The surface this binder covers is a stretch of largely hydrophobic β-strand, the loops beside it and the flanking helices of a putative pre-16S rRNA nuclease from the Patescibacteria group. The binder, a 93-residue minibinder, meets it mainly through its third and fourth helices.

Target sequence: MSYLGLDYGAKQVGVAISEGVQAQGLVVLETKEVIPRLRQITKAHQVHVVVLGLPEGRFKPQVMQFGQEIETQLGLPVVLWDETLSSRQAQTELVKRHTTSKRRRVQEHAVAAAAILADYLSEIKTYDKRKKTFSS

Starting binder: SEEARRLRRKFEAERADVKAALAASTDPEEKKLLRALLRIMPELYREAVDRGELSTFEAHLEVYGAALSRGPSKRLEQLRYMVKTHRKFLASQ

Computed backbone of the complex, before any changes:
């Protein structure tokens, strides 16, 4: 089962991918044309679940609307996922150490998408183990 | 088949978890949303069977489990989103 991680921004969307263990940044897309590009990516990687970062504050409605468009246009379930503040700060610092400020802003979206996806994958592994231990 | 039996057991387990969350909830809005999920889940299953897309239904079960894993205060927004969006998905089929 393949997973897609998304960090939605007003201008750019960070994209990450996983086969279920580790998450890797894949690409940064322009928000205006993102749905056609995600259709290509999700088919190519046989994505079954989309993990969409849910920010705190005024951008929540736009993110929720974006999730609805993915589900209706791509036919893939979307889970909204709020990443911890410390995880976002750590990813931002790693990018700052490795790149120029222009590249840093672009790469931050892909790195953030990977962090969101990794956090989700860690949580579902813990939850699934807990249920199997108690259920069977 | 074994895959069909595994998926049905997973469906029953997640449905039981939604029922347990409903029984434990003290928030009238959360209760409404959890009841709506209980109606949506068998419709998603039926649609996936009709289209031969059982992996899509398994993916929906996973996202419901992920939502329930977040405790009540965090999952209310996810429940609102999922109920609204999955109703739209079913209507588009």
């Amino acid at each position: 089962m393949s997973y897609l991680g998304l960090d939605y921004g007003a201008k750019q969307v960070g994209v990450a991918i996983s086969e279920g263990v580790q998450a890797q940044g894949l690409v940064v897309l322009e928000t205006k044309e993102v749905i056609p590009r995600l259709r290509q990516i999700t088919k190519a990687h046989q994505v079954h679940v989309v993990v969409l970062g849910l920010p705190e504050g005024r951008f929540k409605p736009q993110v929720m609307q974006f999730g609805q468009e993915i589900e209706t246009q791509l036919g893939l379930p979307v889970v909204l996922w709020d990443e911890t503040l410390s995880s976002r700060q750590a990813q931002t610092e790693l990018v700052k150490r490795h790149t120029t400020s222009k590249r840093r802003r672009v790469q931050e979206h892909a790195v953030a998408a990977a962090a969101i996806l990794a956090d989700y994958l860690s949580e579902i592994k813990t939850y699934d183990k807990r249920k199997k231990t108690f259920s069977s | 088949s074994e895959e069909a039996r595994r998926l049905r057991r997973k469906f029953e387990a997640e449905r039981a978890d939604v029922k347990a969350a409903l029984a434990a909830s003290t928030d009238p809005e959360e209760k409404k949303l959890l009841r709506a999920l209980l109606r949506i889940m068998p419709e998603l299953y039926r649609e996936a069977v009709d289209r031969g897309e059982l992996s899509t239904f398994e993916a929906h079960l996973e996202v419901y489990g992920a939502a329930l894993s977040r405790g009540p205060s965090k999952r209310l927004e996810q429940l609102r989103y999922m109920v609204k969006t999955h109703r739209k998905f079913l209507a588009s089929q």

Every structure and binding effect here is predicted by computation, and none is measured in a laboratory. Each candidate is made from, and compared with, the best design so far, called the template. Mutations are always in the binder, and residues belong to the binder unless marked as the target's.

## Candidate 1: E58K/E62D/E77I

Is predicted binding tighter or looser after E58K/E62D/E77I? Far looser. In helix 3, E58 rests on target M1, and E62 hydrogen-bonds to target Y3 and Y120. K58 finds no lasting partner, while the shorter D62 sits near the like charge of target D128. In helix 4, I77 touches target G57 and gives up the salt bridge to target K60. The whole binder shifts, and no single mutation can be blamed.

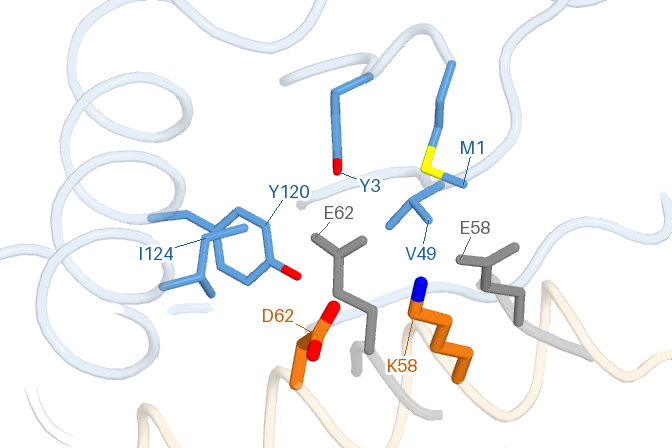
E62D and E58K near target M1, Y3 and Y120, with old side chains gray, new ones orange and target residues blue. The close-ups each come from a single predicted structure, whose polar contacts are dashed; the discussion ignores those that don't recur across predictions.

## Candidate 2: A59L/A66G/E77Q

Is binding gained or reduced with A59L/A66G/E77Q? Greatly reduced, in the prediction. In the template, A59 lies against target H48 and P77, A66 against target Y120, and E77 against target K60 and M64. The candidate cannot be placed reliably, so there are no new contacts to read. Crowding by leucine, a helix loosened by glycine and the lost charge are all possible causes.

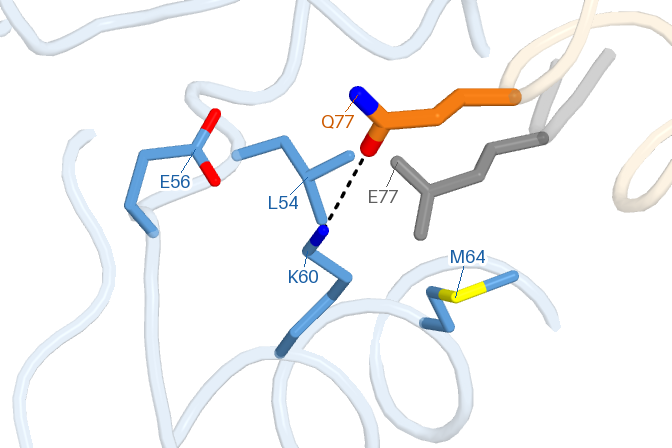
E77Q with target L54, E56, K60 and M64.

## Candidate 3: E62T/G65Y/E77F

Is E62T/G65Y/E77F harmful or helpful to the modelled complex? Very harmful. It removes the glutamates that pair with target Y3, Y120 and K60, and puts a large ring where G65 only grazes target Y127. No trustworthy arrangement of the two proteins emerges, so the cause stays open.

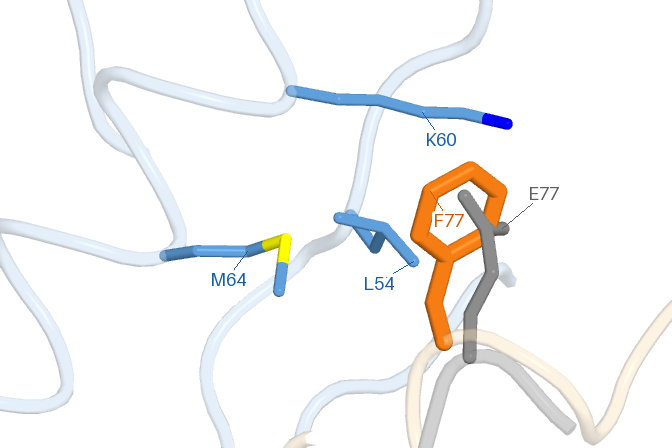
E77F with target L54, K60 and M64.

## Candidate 4: E14W/K74Y/Q78R

Does E14W/K74Y/Q78R leave predicted binding better or worse than the template's? Far worse. E14 in helix 1 scarcely reaches target Y127, but K74 forms a salt bridge with target D82, and Q78 hydrogen-bonds to the backbone of target L80. Bulkier residues may fit poorly along this strand, although the candidate's placement is too uncertain to show it.

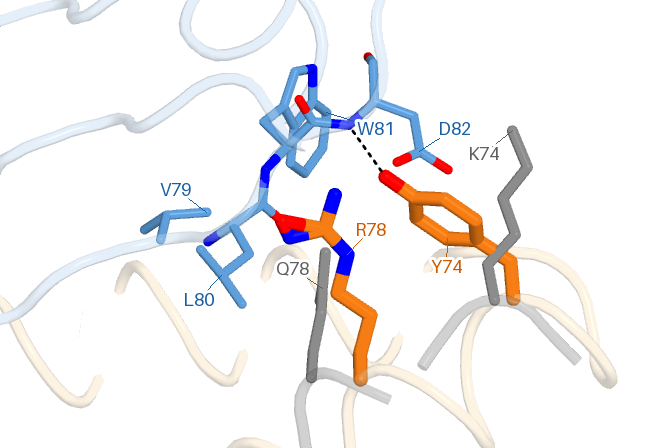
Q78R and K74Y beside target V79, L80, W81 and D82.

## Candidate 5: A13V

Is the A13V variant better, worse or a tie? A predicted tie. Alanine and valine alike only brush target K131 from helix 1, so the added bulk seems to have little to press on. Elsewhere, K74 loses its salt bridge to target D82. The starting design remains the template.

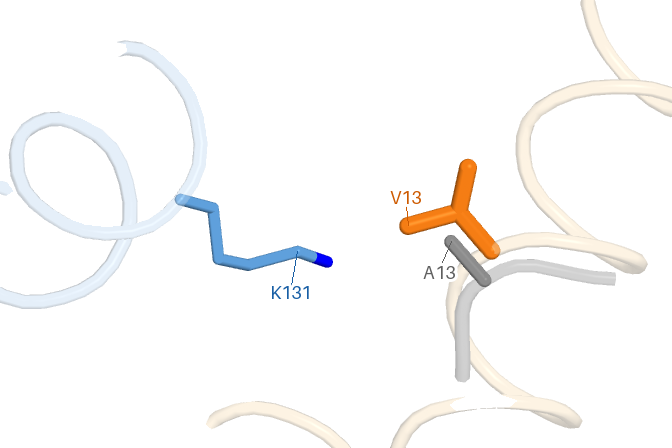
A13V near target K131.

## Candidate 6: Y81F

Tighter or looser binding after Y81F? Tighter, as computed. Y81 in helix 4 lies among target M64, G67, V78 and L80, hydrogen-bonding to target E71 and the backbone of target G67. Phenylalanine gives up those bonds, keeps the packing and adds target Q68. This mostly nonpolar pocket apparently suits a plain ring better than one carrying a hydroxyl, which is costly to strip of water.

R70 and Q78 also gain backbone hydrogen bonds to target L80 and V78 respectively, while D17 loses its bond to target Y127. Y81F is carried forward.

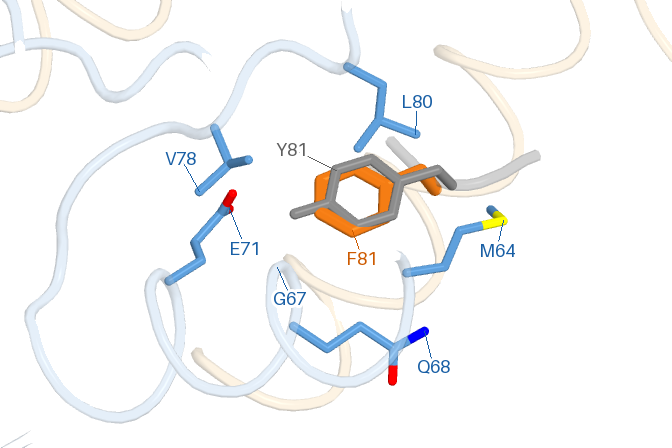
Y81F among target M64, G67, Q68, E71, V78 and L80.

## Candidate 7: A59M

Does A59M gain or reduce predicted binding? It reduces it. Methionine touches the same target residues as alanine, H48 and P77, but V63 comes away from target V49 and R70 loses its bond to the target backbone. A longer side chain here probably props helix 3 off the surface.

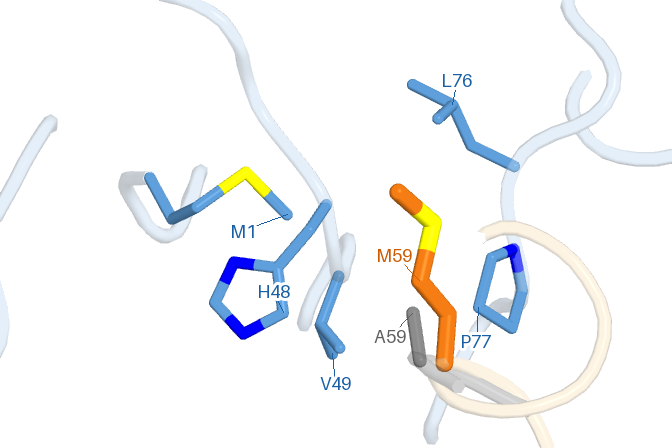
A59M with target H48, V49 and P77.

## Candidate 8: R70K/Q78M/K88T

Does R70K/Q78M/K88T harm or help the complex? Neither; it is predicted to be roughly neutral. K70, in the loop between helices 3 and 4, stays on target W81 but lacks arginine's bonds to target L80 and D82. M78 trades backbone hydrogen bonds for contact with target W81, and T88 meets target T72 in place of target Q68. New packing, including E62 against target M1 and I124, may offset the polar losses.

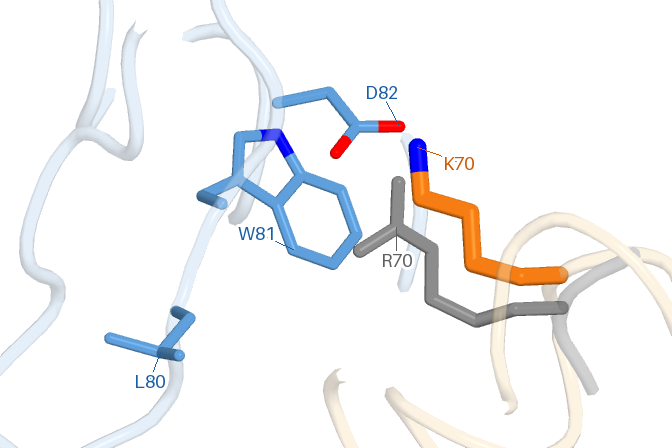
R70K beside target L80, W81 and D82.

## Candidate 9: Q78K/K88R/F89W

Is Q78K/K88R/F89W expected to bind better or worse than the template? Much worse. K78 swaps its backbone hydrogen bonds for a salt bridge to target D82, and R88 keeps the bond to target Q68. W89 loses phenylalanine's hold on target T72 and G75, while V63 leaves target V49 and P77. The new charge pairing seems a poor exchange for that packing, though the mutations cannot be judged separately.

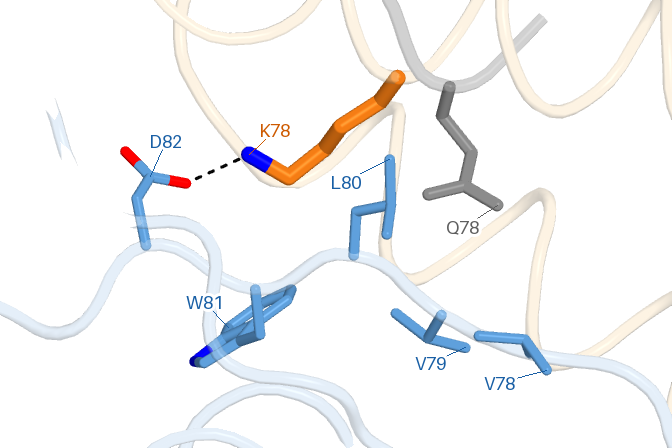
Q78K along target V78, L80, W81 and D82.

## Candidate 10: H60W/R70L/T85S

Better, worse or a tie for H60W/R70L/T85S? Worse, by prediction. W60 keeps target P77 and reaches target E71. L70 still touches target W81 but cannot make arginine's polar bonds, and the smaller S85 nearly loses target Q68 and E71. These losses may outweigh anything the larger ring adds.

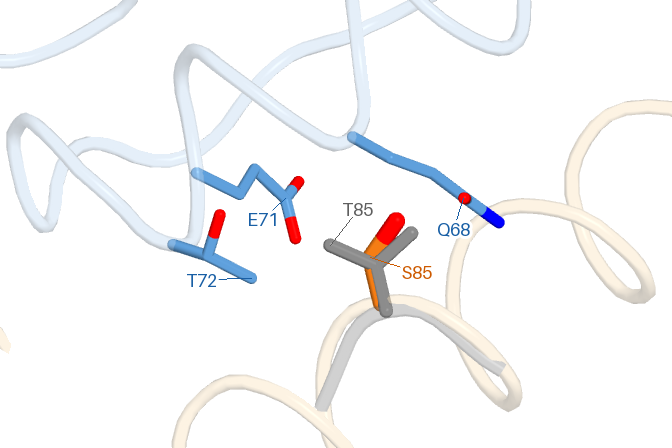
T85S with target Q68, E71 and T72.

## Candidate 11: H86V

Does H86V make modelled binding tighter or looser? Neither, really. Valine cannot keep histidine's hydrogen bond to target E71 and hardly reaches that residue. Its helix 4 neighbour T85 picks up a bond to the same glutamate, which may compensate.

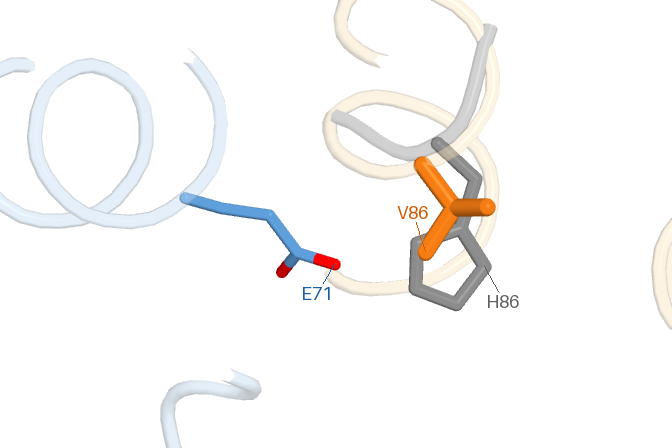
H86V near target E71.

## Candidate 12: Q78L

Is binding gained or reduced with Q78L? Neither; the prediction is about unchanged. Glutamine's hydrogen bonds to the backbone of target V78 and L80 give way to leucine resting on target L80. Nonpolar contact seems able to stand in for them, as it may have with methionine here.

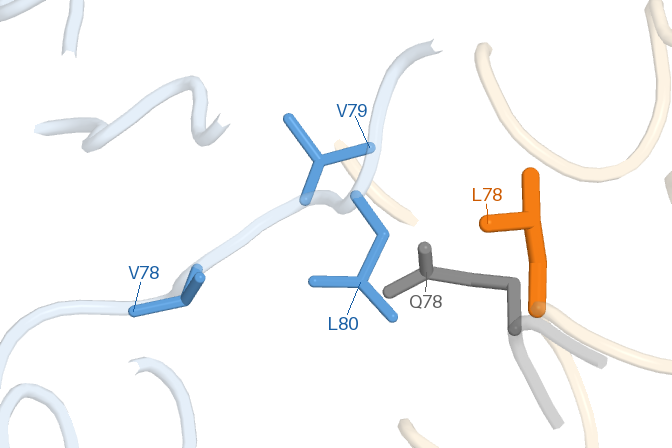
Q78L beside target V78, V79 and L80.

## Candidate 13: A59V

Is A59V harmful or helpful to the predicted complex? Very harmful. Valine adds target M1 and V49 to alanine's contacts, yet V63 loses target V49 and P77, and R70 loses its backbone bond. As with methionine, extra bulk at 59 appears to displace V63 one helical turn away. A residue can touch more of the target while the interface as a whole suffers.

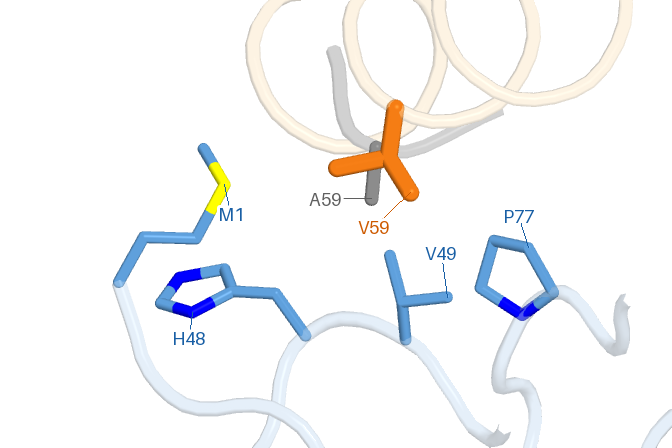
A59V among target M1, H48, V49 and P77.

## Candidate 14: K84E

Does K84E leave the binder better or worse off than the template? Neither; computed binding looks about equal. Lysine leans on target Q68, and glutamate hydrogen-bonds to it, while H86 loses its bond to target E71. Having an uncharged partner may be why this position tolerates a reversal of charge.

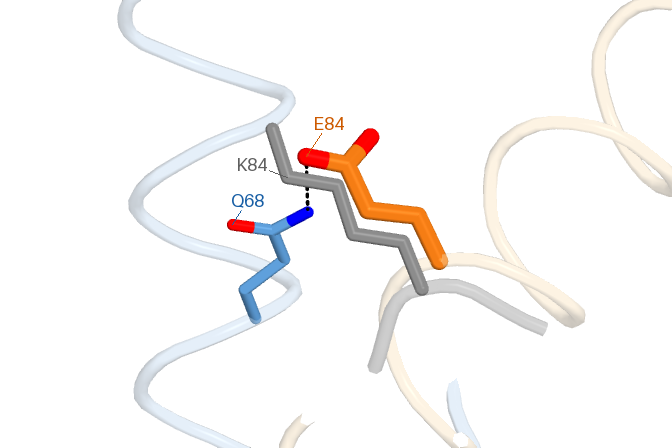
K84E next to target Q68.

## Candidate 15: E62F/K88E/F89G

Does E62F/K88E/F89G come out better, worse or tied? Tied, in the prediction. F62 exchanges the hydrogen bond to target Y3 for packing against target M1, I124 and Y127. Near the end of helix 4, E88 only skims target Q68, and G89 lets go of target T72 and G75. A gain in one place may cancel a loss in the other, or each change may matter little.

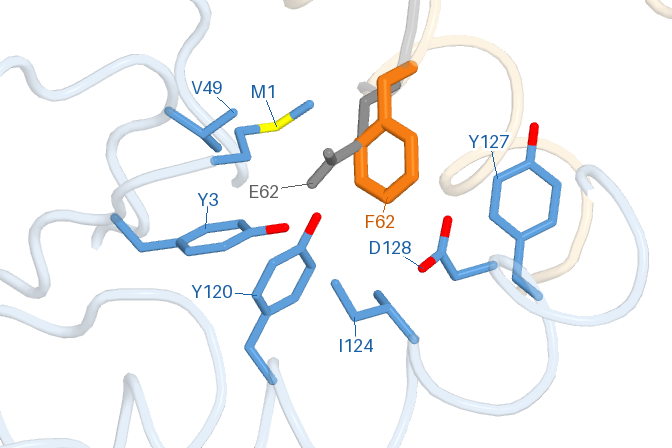
E62F with target M1, Y3, I124 and Y127.

## Candidate 16: D17Y/R70Q/K88P

Is binding expected to be tighter or looser after D17Y/R70Q/K88P? Looser. Y17 lies on target Y127 instead of forming a salt bridge with target K131. Q70 retains only the contact with target W81, and P88 loses the bond to target Q68. Proline may also distort helix 4, where F81 and T85 shed some packing, but the blame cannot be apportioned.

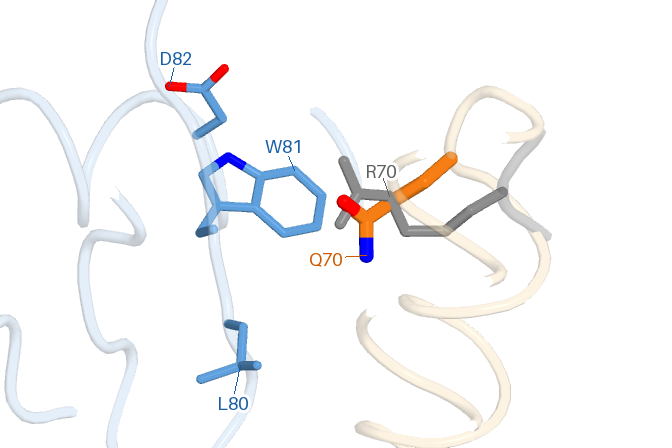
R70Q beside target L80, W81 and D82.

## Candidate 17: A66I

Is predicted binding gained or reduced with A66I? Gained. In the template, A66 of helix 3 only just reaches target Y120 and I124. Isoleucine settles against target I124 and Y127, probably filling a hydrophobic gap that a methyl group leaves open. K74 loses contact with target D82. A66I joins Y81F in the template.

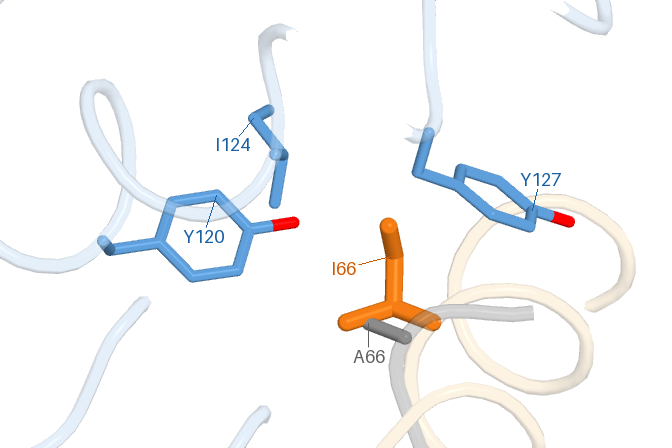
A66I with target Y120, I124 and Y127.

## Candidate 18: A48F/H60Y/A67S

Is A48F/H60Y/A67S harmful or helpful to the complex? Helpful, as modelled. H60 touches only target P77, whereas Y60 lies across target E71, L76 and P77 and hydrogen-bonds to the glutamate. F48 in helix 2 and S67 in helix 3 make just glancing contact, with target G75 and V79 respectively. T85 also gains a bond to target E71. Tyrosine offers the most visible explanation, but it is never tested alone, and all three mutations are carried forward.

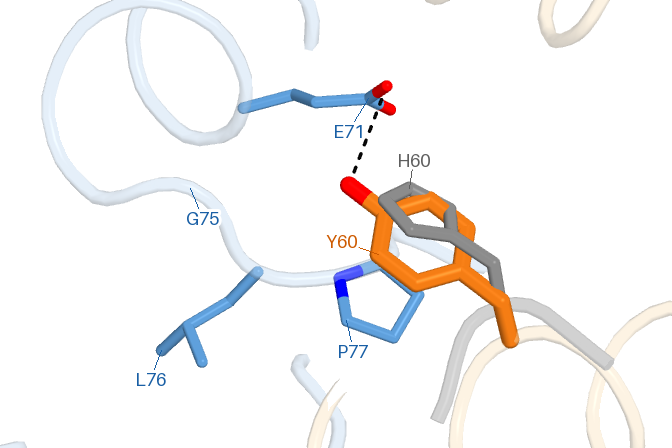
H60Y with target E71, G75, L76 and P77.

## The resulting design

Which design is best overall? Candidate 18, which carries A48F/H60Y/A66I/A67S/Y81F. It is predicted to bind far better than the starting design, and its interface is modelled with confidence.

Final binder: SEEARRLRRKFEAERADVKAALAASTDPEEKKLLRALLRIMPELYREFVDRGELSTFEAYLEVYGISLSRGPSKRLEQLRFMVKTHRKFLASQ

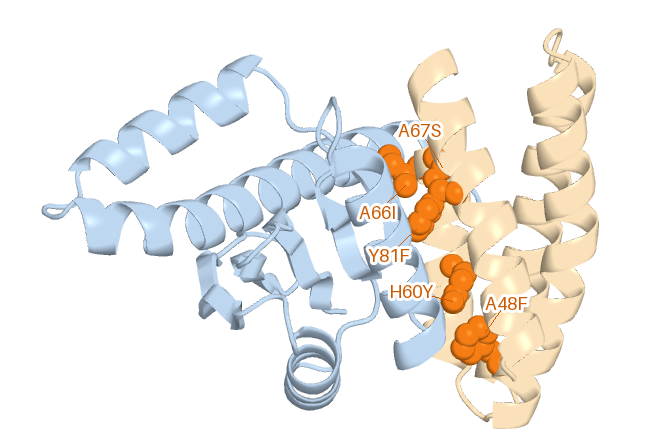
The whole final complex, with the target pale blue, the binder pale orange and the side chains that differ from the start as orange spheres.

## What this target wants

Which side chains do the predictions favor? Chiefly hydrophobic ones, sized to their sites, on helices 3 and 4. Phenylalanine at 81 suits the pocket of target M64, G67, V78 and L80. Isoleucine at 66 meets target I124 and Y127, V63 covers target V49, P77 and V79, and a small alanine at 59 appears to let V63 stay seated. Tyrosine at 60, favored together with F48 and S67, combines packing with a hydrogen bond to target E71.

Around this core, the best design keeps polar partners: E62 for target Y3, R70 and K74 for target D82, E77 for target K60, and Q78 for the strand's backbone. Some polar contacts are replaceable, since Q78L, K84E and H86V each leave predicted binding about level.

What do the predictions argue against? Most clearly, a larger side chain at 59, and a hydroxyl on the ring at 81. Candidates that replace E77, remove the positive charge at 70, put a positive charge at 78 or bring proline into helix 4 also fare worse. Those changes always come with other mutations, so they are grounds for caution only.